# Reading a nanobody interface, swap by swap

The starting design is a nanobody that rests its CDR3 loop along an N-terminal strand of its target, a gamma-butyrobetaine hydroxylase-like N-terminal domain-containing protein from Planctomycetota. Every structure and every effect on binding here is computed, not measured.

Target: MSASPIDIRALRDESRFEFVWPGGETTTLPFRFLRGRCPCANCVSENTGERLVGPEDVPADIAPVSLDTAGNYALKIGWSDNHDTGLFTWTYLKQLAHEHSQNQ

Starting design: QVQLQESGGGLVQAGGSLRLSCAASGHTELVHNMGWFRQAPGKEREFVGAIRLRSGSTSYADSVKDRFTISRDNAKNTVYLEMNNLKPEDTAVYYCAASLRFLLGPTREEGYDYWGQGTQVTVSS

This is the structural model for those sequences.
């Protein structure tokens, strides 16, 4: 399991999160990109692993409305489309940040 | 856009107790964390404790753990610092701070966006 970040900023004017990790590394994830990668059962089929709700299905103006932790392993995000069922592990957030940076 | 006002400071004898309050006003719906810091004369400001407003989760500096308790009243937008078994070394100006960031490492001043004016706590021997 990856360690948690030190802090998380929601940069609403830029529609992205900024994560500061132990050791000082920063990563960024756009709101729409992250919402479109929600790992919950409503977004990804438990049976097949098929993504049911992807970035193209997410409102362009999607934004977080709440943040909380789940234990010491994940971030729980409530979204402006009333979706709040996804838990984003610190490992998954790092994976997505790497994936996003590769496509820039 | 967030204003913080501390109250409840004063003079107390060693071994005594004191309760500080921090009332927040303005766009308080945007605040994720609130913290308490203190600064003794001639020293750098240091972390005392913090609370995550949504969950109520708290953390404390080792020097005050088991003596200080942070609580919240979300209806009043107020955070409290209950200080028990006070010692002369607790003498300081106590500052309330608020963060618009979700802090997992709440000890760093850099994570806090708004600060109160401070309230003096003096512990006599």
């Amino acid at each position: 399991m990856s360690a948690s970040p030190i802090d998380i900023r929601a940069l609403r004017d830029e529609s992205r999160f900024e994560f500061v990790w132990p050791g000082g590394e920063t990563t960024t994830l756009p709101f729409r990109f992250l919402r479109g990668r929600c790992p919950c059962a409503n977004c990804v089929s438990e049976n097949t692993g098929e993504r049911l709700v992807g970035p193209e299905d997410v409102p362009a103006d999607i934004a977080p409305v709440s943040l909380d932790t789940a234990g010491n392993y994940a971030l729980k995000i409530g979204w402006s489309d009333n979706h709040d069922t996804g838990l984003f592990t610190w490992t998954y957030l790092k994976q997505l940040a790497h994936e996003h940076s590769q496509n820039q | 856009q967030v204003q913080l006002q501390e109250s409840g400071g004063g003079l107390v004898q060693a071994g005594g107790s004191l309760r500080l309050s921090c009332a927040a006003s303005g766009h308080t719906e945007l605040v994720h964390n609130m913290g308490w810091f203190r600064q003794a004369p001639g020293k750098e400001r240091e972390f005392v404790g913090a609370i995550r407003l949504r969950s109520g989760s708290t953390s404390y500096a080792d020097s005050v753990k088991d003596r200080f308790t942070i609580s919240r009243d979300n209806a009043k937008n107020t955070v409290y610092l209950e200080m028990n078994n006070l010692k002369p070394e607790d003498t300081a100006v106590y500052y309330c701070a608020a963060s618009l960031r979700f802090l997992l490492g709440p000890t760093r001043e850099e994570g806090y966006d708004y600060w109160g004016q401070g309230t003096q706590v003096t512990v006599s021997s």

Numbering is sequential along each chain and follows no antibody scheme. Binder Phe102 forms a backbone hydrogen bond with target Ile8, while Leu104 and Gly105 do so with target Ile6. Binder Arg101 and Arg108 form salt bridges to target Asp7. Each new design is compared with the parent, the best design up to that point.

## 1. p.Gly105Arg

Does p.Gly105Arg enhance predicted binding to the target?

Result: Yes, greatly, and this design becomes the parent.

Arg105 in CDR3 leans against target Ile6, replacing glycine's backbone hydrogen bond there, while binder Leu103 loses touch with target Asp7. Arginine's long hydrocarbon stem may suit the nonpolar isoleucine, but these contacts hardly explain so large a gain.

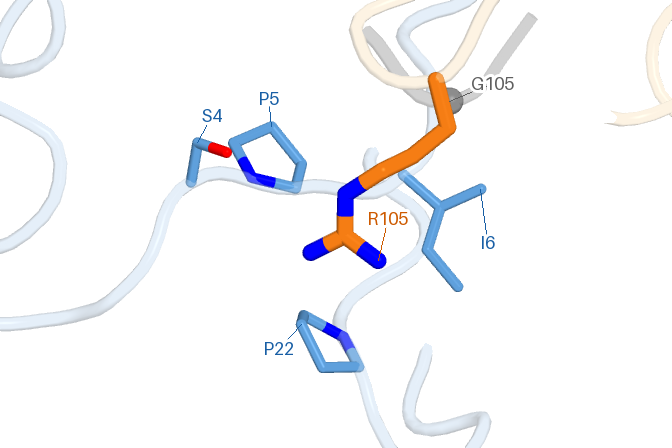
The p.Gly105Arg swap, old side chain gray and new one orange, with target Ser4, Pro5, Ile6 and Pro22 in blue. Throughout, dashed lines are the polar contacts of just the one model drawn; the text follows the consensus of the predictions, so the two can differ.

## 2. p.Phe102Lys

Does p.Phe102Lys improve modelled binding, or is it a liability?

Result: It's a severe liability, so the parent stands.

The CDR3 phenylalanine nestles among target Ile8, Leu67, Asp68 and Thr69. With lysine, the binder cannot be placed reliably. A flexible, charged chain is probably a poor substitute for a ring on this largely nonpolar patch, even with an aspartate nearby.

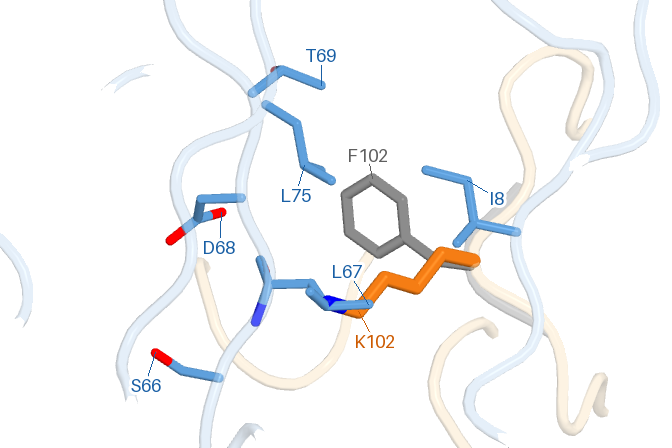
The p.Phe102Lys variant laid onto the parent's pose, near target Ile8, Leu67, Asp68 and Thr69.

## 3. p.Leu104Val

Would dropping p.Leu104Val from the panel mean missing a better binder?

Result: No, drop it; predicted binding declines sharply.

In this parent, Leu104 of CDR3 touches target Pro5, Ile6, Ile8 and Trp90, and its backbone bonds to Ile6. The valine design has no dependable pose. Valine is shorter and may be unable to span that hydrophobic surface in this arrangement.

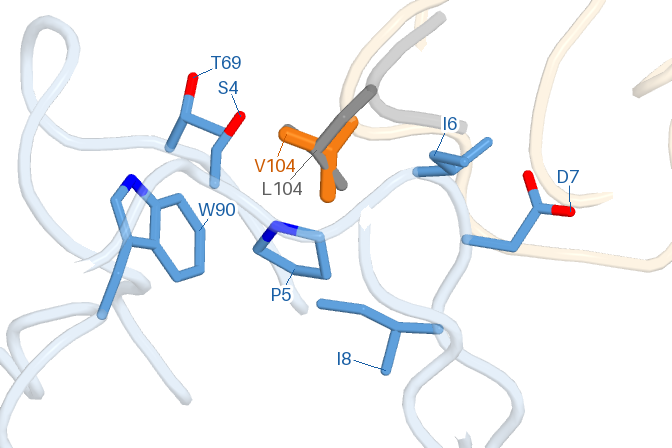
The p.Leu104Val swap among target residues including Pro5, Ile6, Ile8 and Trp90.

## 4. p.Arg101Ser

Gain, loss or no change in computed binding from p.Arg101Ser?

Result: Gain. This design, which retains Arg105, is the new parent.

Arg101 in CDR3 forms a salt bridge with target Asp7 but also lies against the like-charged Arg9. Serine hydrogen-bonds to Asp7 instead, plausibly easing both crowding and repulsion.

The pose shifts too. Binder Gln1, His27 and Leu30 now reach target Asp13, Arg12 and Pro64, respectively, giving new contacts outside CDR3. In exchange, binder Arg54 leaves target Ser66, and Leu104 gives up target Pro5 and its backbone bond to Ile6.

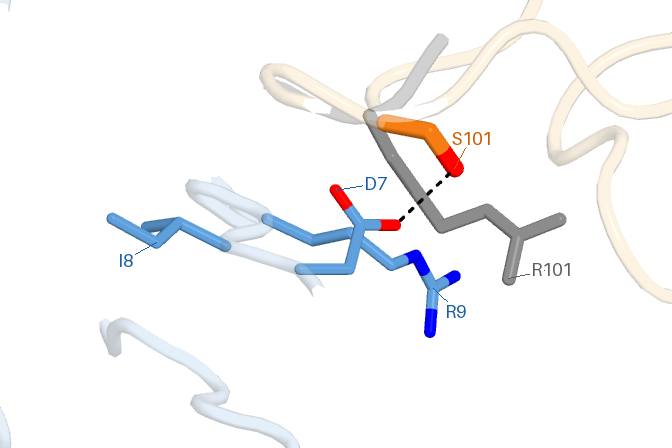
The p.Arg101Ser swap beside target Asp7, Ile8 and Arg9.

## 5. p.Met34Val

Is predicted binding worse or better with p.Met34Val?

Result: Much worse, and the parent stays.

Neither residue at this CDR1 position holds a lasting contact with the target, so the effect seems indirect. The binder moves, gaining contacts with target Arg9 and Pro5 but losing those made by its Gln1, His27 and Leu30. Methionine may support the loops from within the fold.

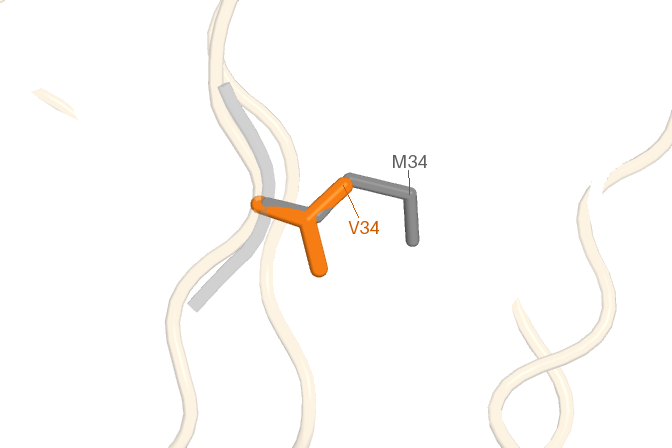
The p.Met34Val swap, with the parent laid onto the new pose and no target residue close enough to draw.

## 6. p.Leu104Val

With Ser101 in the parent, does p.Leu104Val enhance predicted binding?

Result: No, binding is essentially unaltered, and Leu104 is kept.

Leucine and valine both touch target Ile6 and Asp7. In the shifted pose, position 104 covers less of the target than in design 3, so extra reach probably matters less. A swap's effect can depend on the rest of the binder.

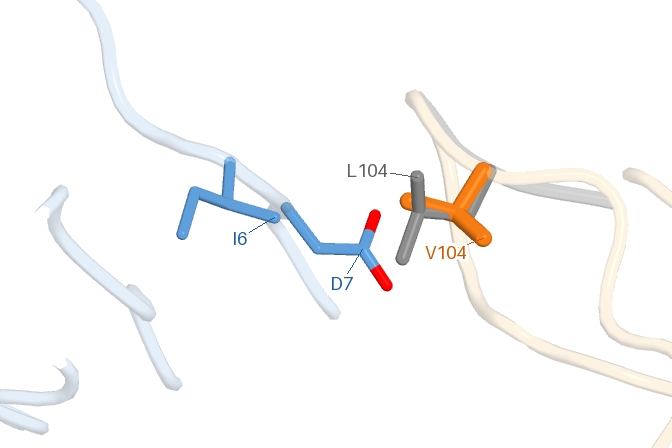
The p.Leu104Val swap next to target Ile6 and Asp7.

## 7. p.Leu103Ala

Is p.Leu103Ala an improvement or a liability for computed binding?

Result: It's a major liability and is not carried forward.

Leu103 in CDR3 now lies across target Pro5, Ile6, Asp7 and Ile8. Alanine keeps only the backbone hydrogen bond to Asp7. Binder Leu100 also loses target Arg9, and Phe102 loses target Leu75, suggesting that leucine's bulk helps seat the whole loop.

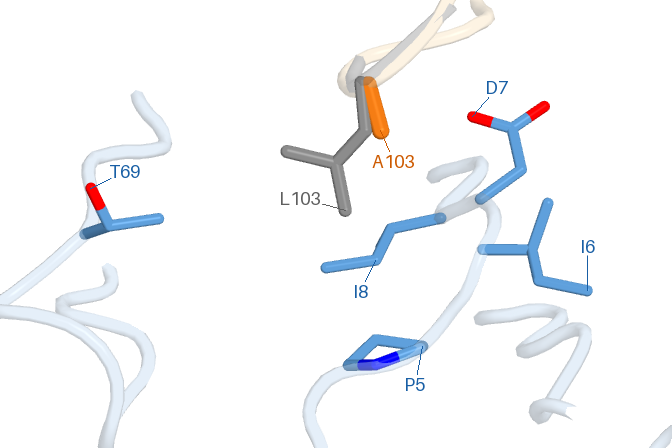
The p.Leu103Ala swap by target Pro5, Ile6, Asp7, Ile8 and Thr69.

## 8. p.Asp113Tyr

If we leave p.Asp113Tyr out, do we miss a better binder?

Result: No; predicted binding falls steeply, so the parent is unchanged.

Asp113 in CDR3 makes a salt bridge with target Arg9. Tyrosine is larger and uncharged, and the design's position on the target becomes uncertain. That charge pair likely helps hold the binder in place.

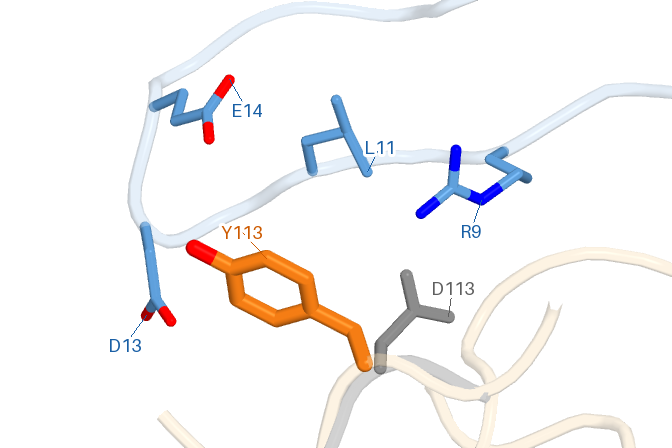
The p.Asp113Tyr variant laid onto the parent's pose, near target Arg9, Leu11, Asp13 and Glu14.

## 9. p.Leu100Val

Does p.Leu100Val bring a gain, a loss or no change?

Result: A large predicted loss; the parent keeps leucine.

Leu100 in CDR3 rests against target Arg9 and Leu11, whereas valine only grazes Arg9 and appears too short for Leu11. The binder slips toward its earlier pose: Arg54 and Leu104 recover their old contacts, while Gln1, His27 and Leu30 lose theirs.

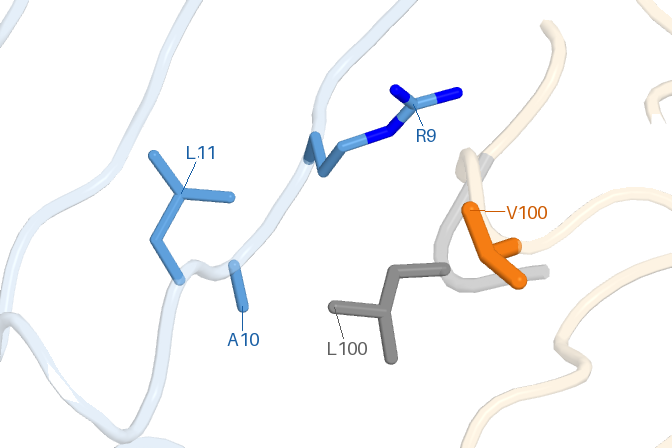
The p.Leu100Val swap facing target Arg9, Ala10 and Leu11.

## 10. p.Tyr114Lys

Is modelled binding to the target worse or better with p.Tyr114Lys?

Result: Far worse, so the swap is discarded.

Tyr114 in CDR3 both leans on target Asp13 and hydrogen-bonds to it. Lysine could in principle pair with that aspartate, yet it finds no stable contact. The pose shifts, and the contacts from binder Gln1, His27 and Leu30 go too.

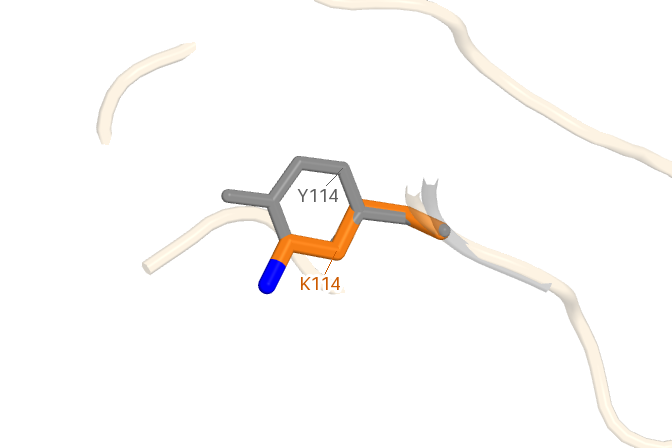
The p.Tyr114Lys swap, with the parent laid onto the new pose and no target residue near enough to show.

## 11. p.Leu103Ile

Is the p.Leu103Ile variant expected to enhance binding?

Result: No, it greatly reduces predicted binding, and the parent remains.

Leucine covers target Pro5 through Ile8, but its isomer yields no trustworthy pose. Isoleucine branches right beside the backbone, which may hinder the fit against this strand. Matching size and hydrophobicity is apparently not enough.

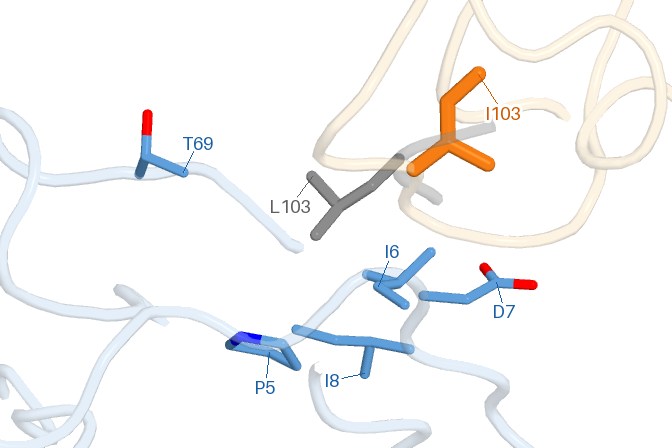
The p.Leu103Ile swap alongside target Pro5, Ile6, Asp7, Ile8 and Thr69.

## 12. p.Tyr114Gly

Does p.Tyr114Gly improve predicted binding, or is it a liability?

Result: It's a serious liability; tyrosine stays.

Glycine has no side chain with which to reach target Asp13. As with lysine, the pose moves and binder Gln1, His27 and Leu30 disengage. That shared outcome points to the missing tyrosine more than to what replaces it.

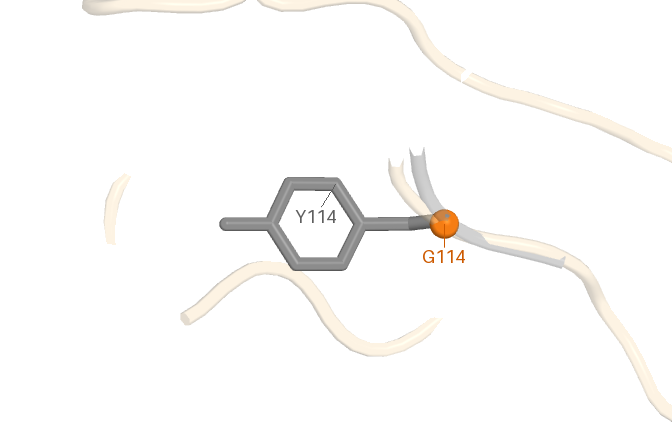
The p.Tyr114Gly swap, with the parent laid onto the new pose and no target residue within drawing range.

## 13. p.Phe102Gln

Would we overlook a better binder by dropping p.Phe102Gln?

Result: No, drop it; computed binding declines heavily.

In this parent, Phe102 touches target Ile8, Leu67, Asp68, Thr69 and Leu75, with backbone bonds to Asp7 and Ile8. Glutamine leaves the pose unresolved, as lysine did. Because glutamine is neutral, losing the hydrophobic ring is a likelier shared cause than charge.

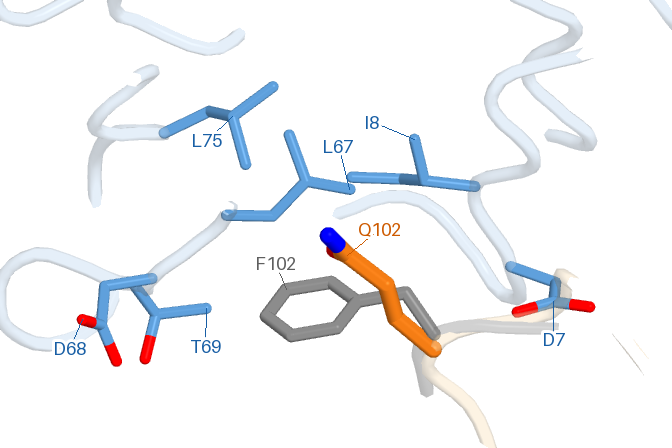
The p.Phe102Gln variant laid onto the parent's pose, near target Ile8, Leu67, Asp68, Thr69 and Leu75.

## 14. p.Ser101Lys

Gain, loss or no change in predicted binding from p.Ser101Lys?

Result: Loss. The parent keeps serine.

Lysine trades serine's hydrogen bond with target Asp7 for contact with Asp7 and Arg9, much where arginine once lay. The contact changes elsewhere in design 4 reverse. A long, positive side chain beside target Arg9 seems to disfavor the broader pose.

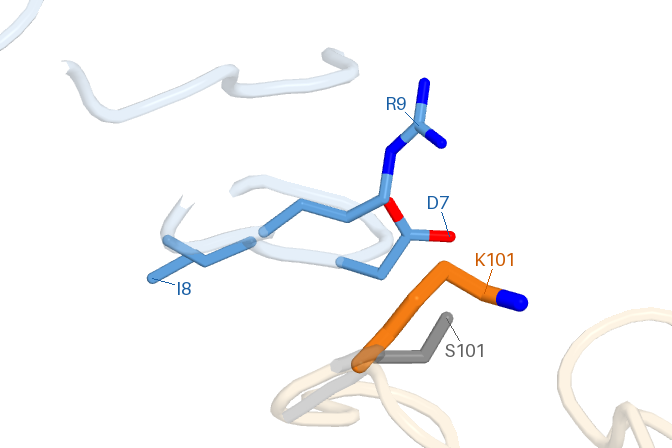
The p.Ser101Lys swap beside target Asp7, Ile8 and Arg9.

## 15. p.Tyr114Arg

Should we expect worse or better binding with p.Tyr114Arg?

Result: Much worse in the prediction, leaving the parent in place.

Arginine fails to hold target Asp13, and binder Gln1, His27 and Leu30 again come away as the pose shifts. Tyrosine's rigid ring and hydroxyl may supply a geometry that opposite charge alone cannot.

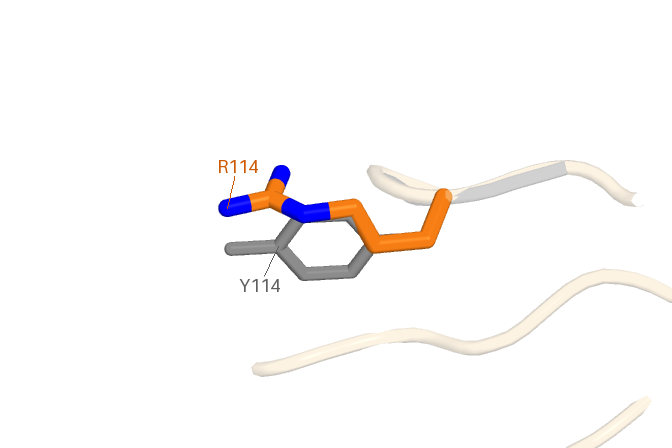
The p.Tyr114Arg swap, with the parent laid onto the new pose and no target residue close enough to appear.

## 16. p.Leu103Phe

Does p.Leu103Phe enhance modelled binding to the target?

Result: No, it is about the same, so Leu103 is retained.

Phenylalanine preserves leucine's contacts and also reaches target Thr69 and Trp90, but binder Phe102 loses target Leu75. These changes may offset each other. Like leucine, phenylalanine is bulky and unbranched next to the backbone, which could explain why it is tolerated.

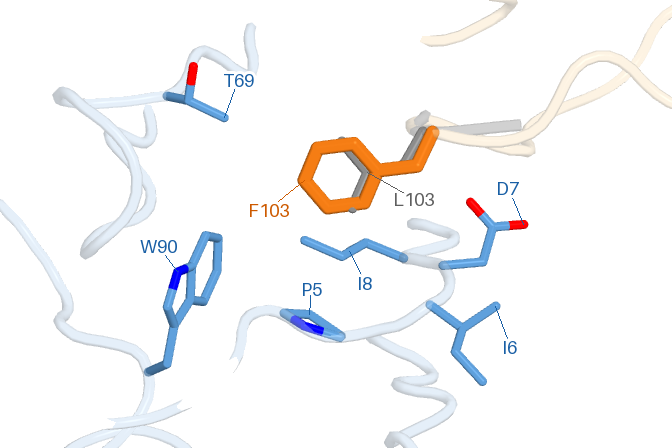
The p.Leu103Phe swap among target residues including Pro5, Ile6, Ile8, Thr69 and Trp90.

## What this target wants

The best design overall is design 4, p.Arg101Ser/p.Gly105Arg. It is predicted to bind far better than the start, with a confidently modelled interface.

Final design: QVQLQESGGGLVQAGGSLRLSCAASGHTELVHNMGWFRQAPGKEREFVGAIRLRSGSTSYADSVKDRFTISRDNAKNTVYLEMNNLKPEDTAVYYCAASLSFLLRPTREEGYDYWGQGTQVTVSS

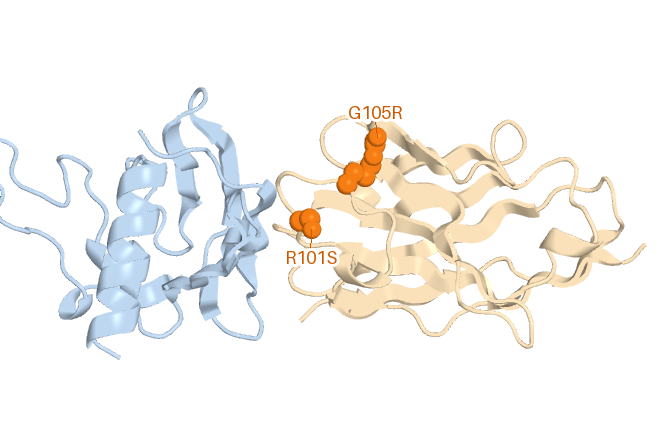
The whole final complex, target pale blue and binder pale orange, with the side chains that differ from the start as orange spheres.

The predictions favor a CDR3 that follows the target from Pro5 to Asp13. They favor phenylalanine at binder position 102, against target Ile8, Leu67 and Leu75, with leucine or phenylalanine at 103 and leucine at 100 to reach target Leu11. Position 104 accepts leucine or valine, though valine only in the Ser101 background.

Among polar contacts, they favor a small serine at 101 for target Asp7, aspartate at 113 for target Arg9, and tyrosine at 114 for target Asp13. Binder Met34 and Arg105 are also favored, although neither makes a steady target contact in the final model.

The swaps to avoid, by these predictions, are polar residues at 102, alanine or isoleucine at 103, valine at 34 or 100, long positive side chains at 101, tyrosine at 113, and lysine, arginine or glycine at 114.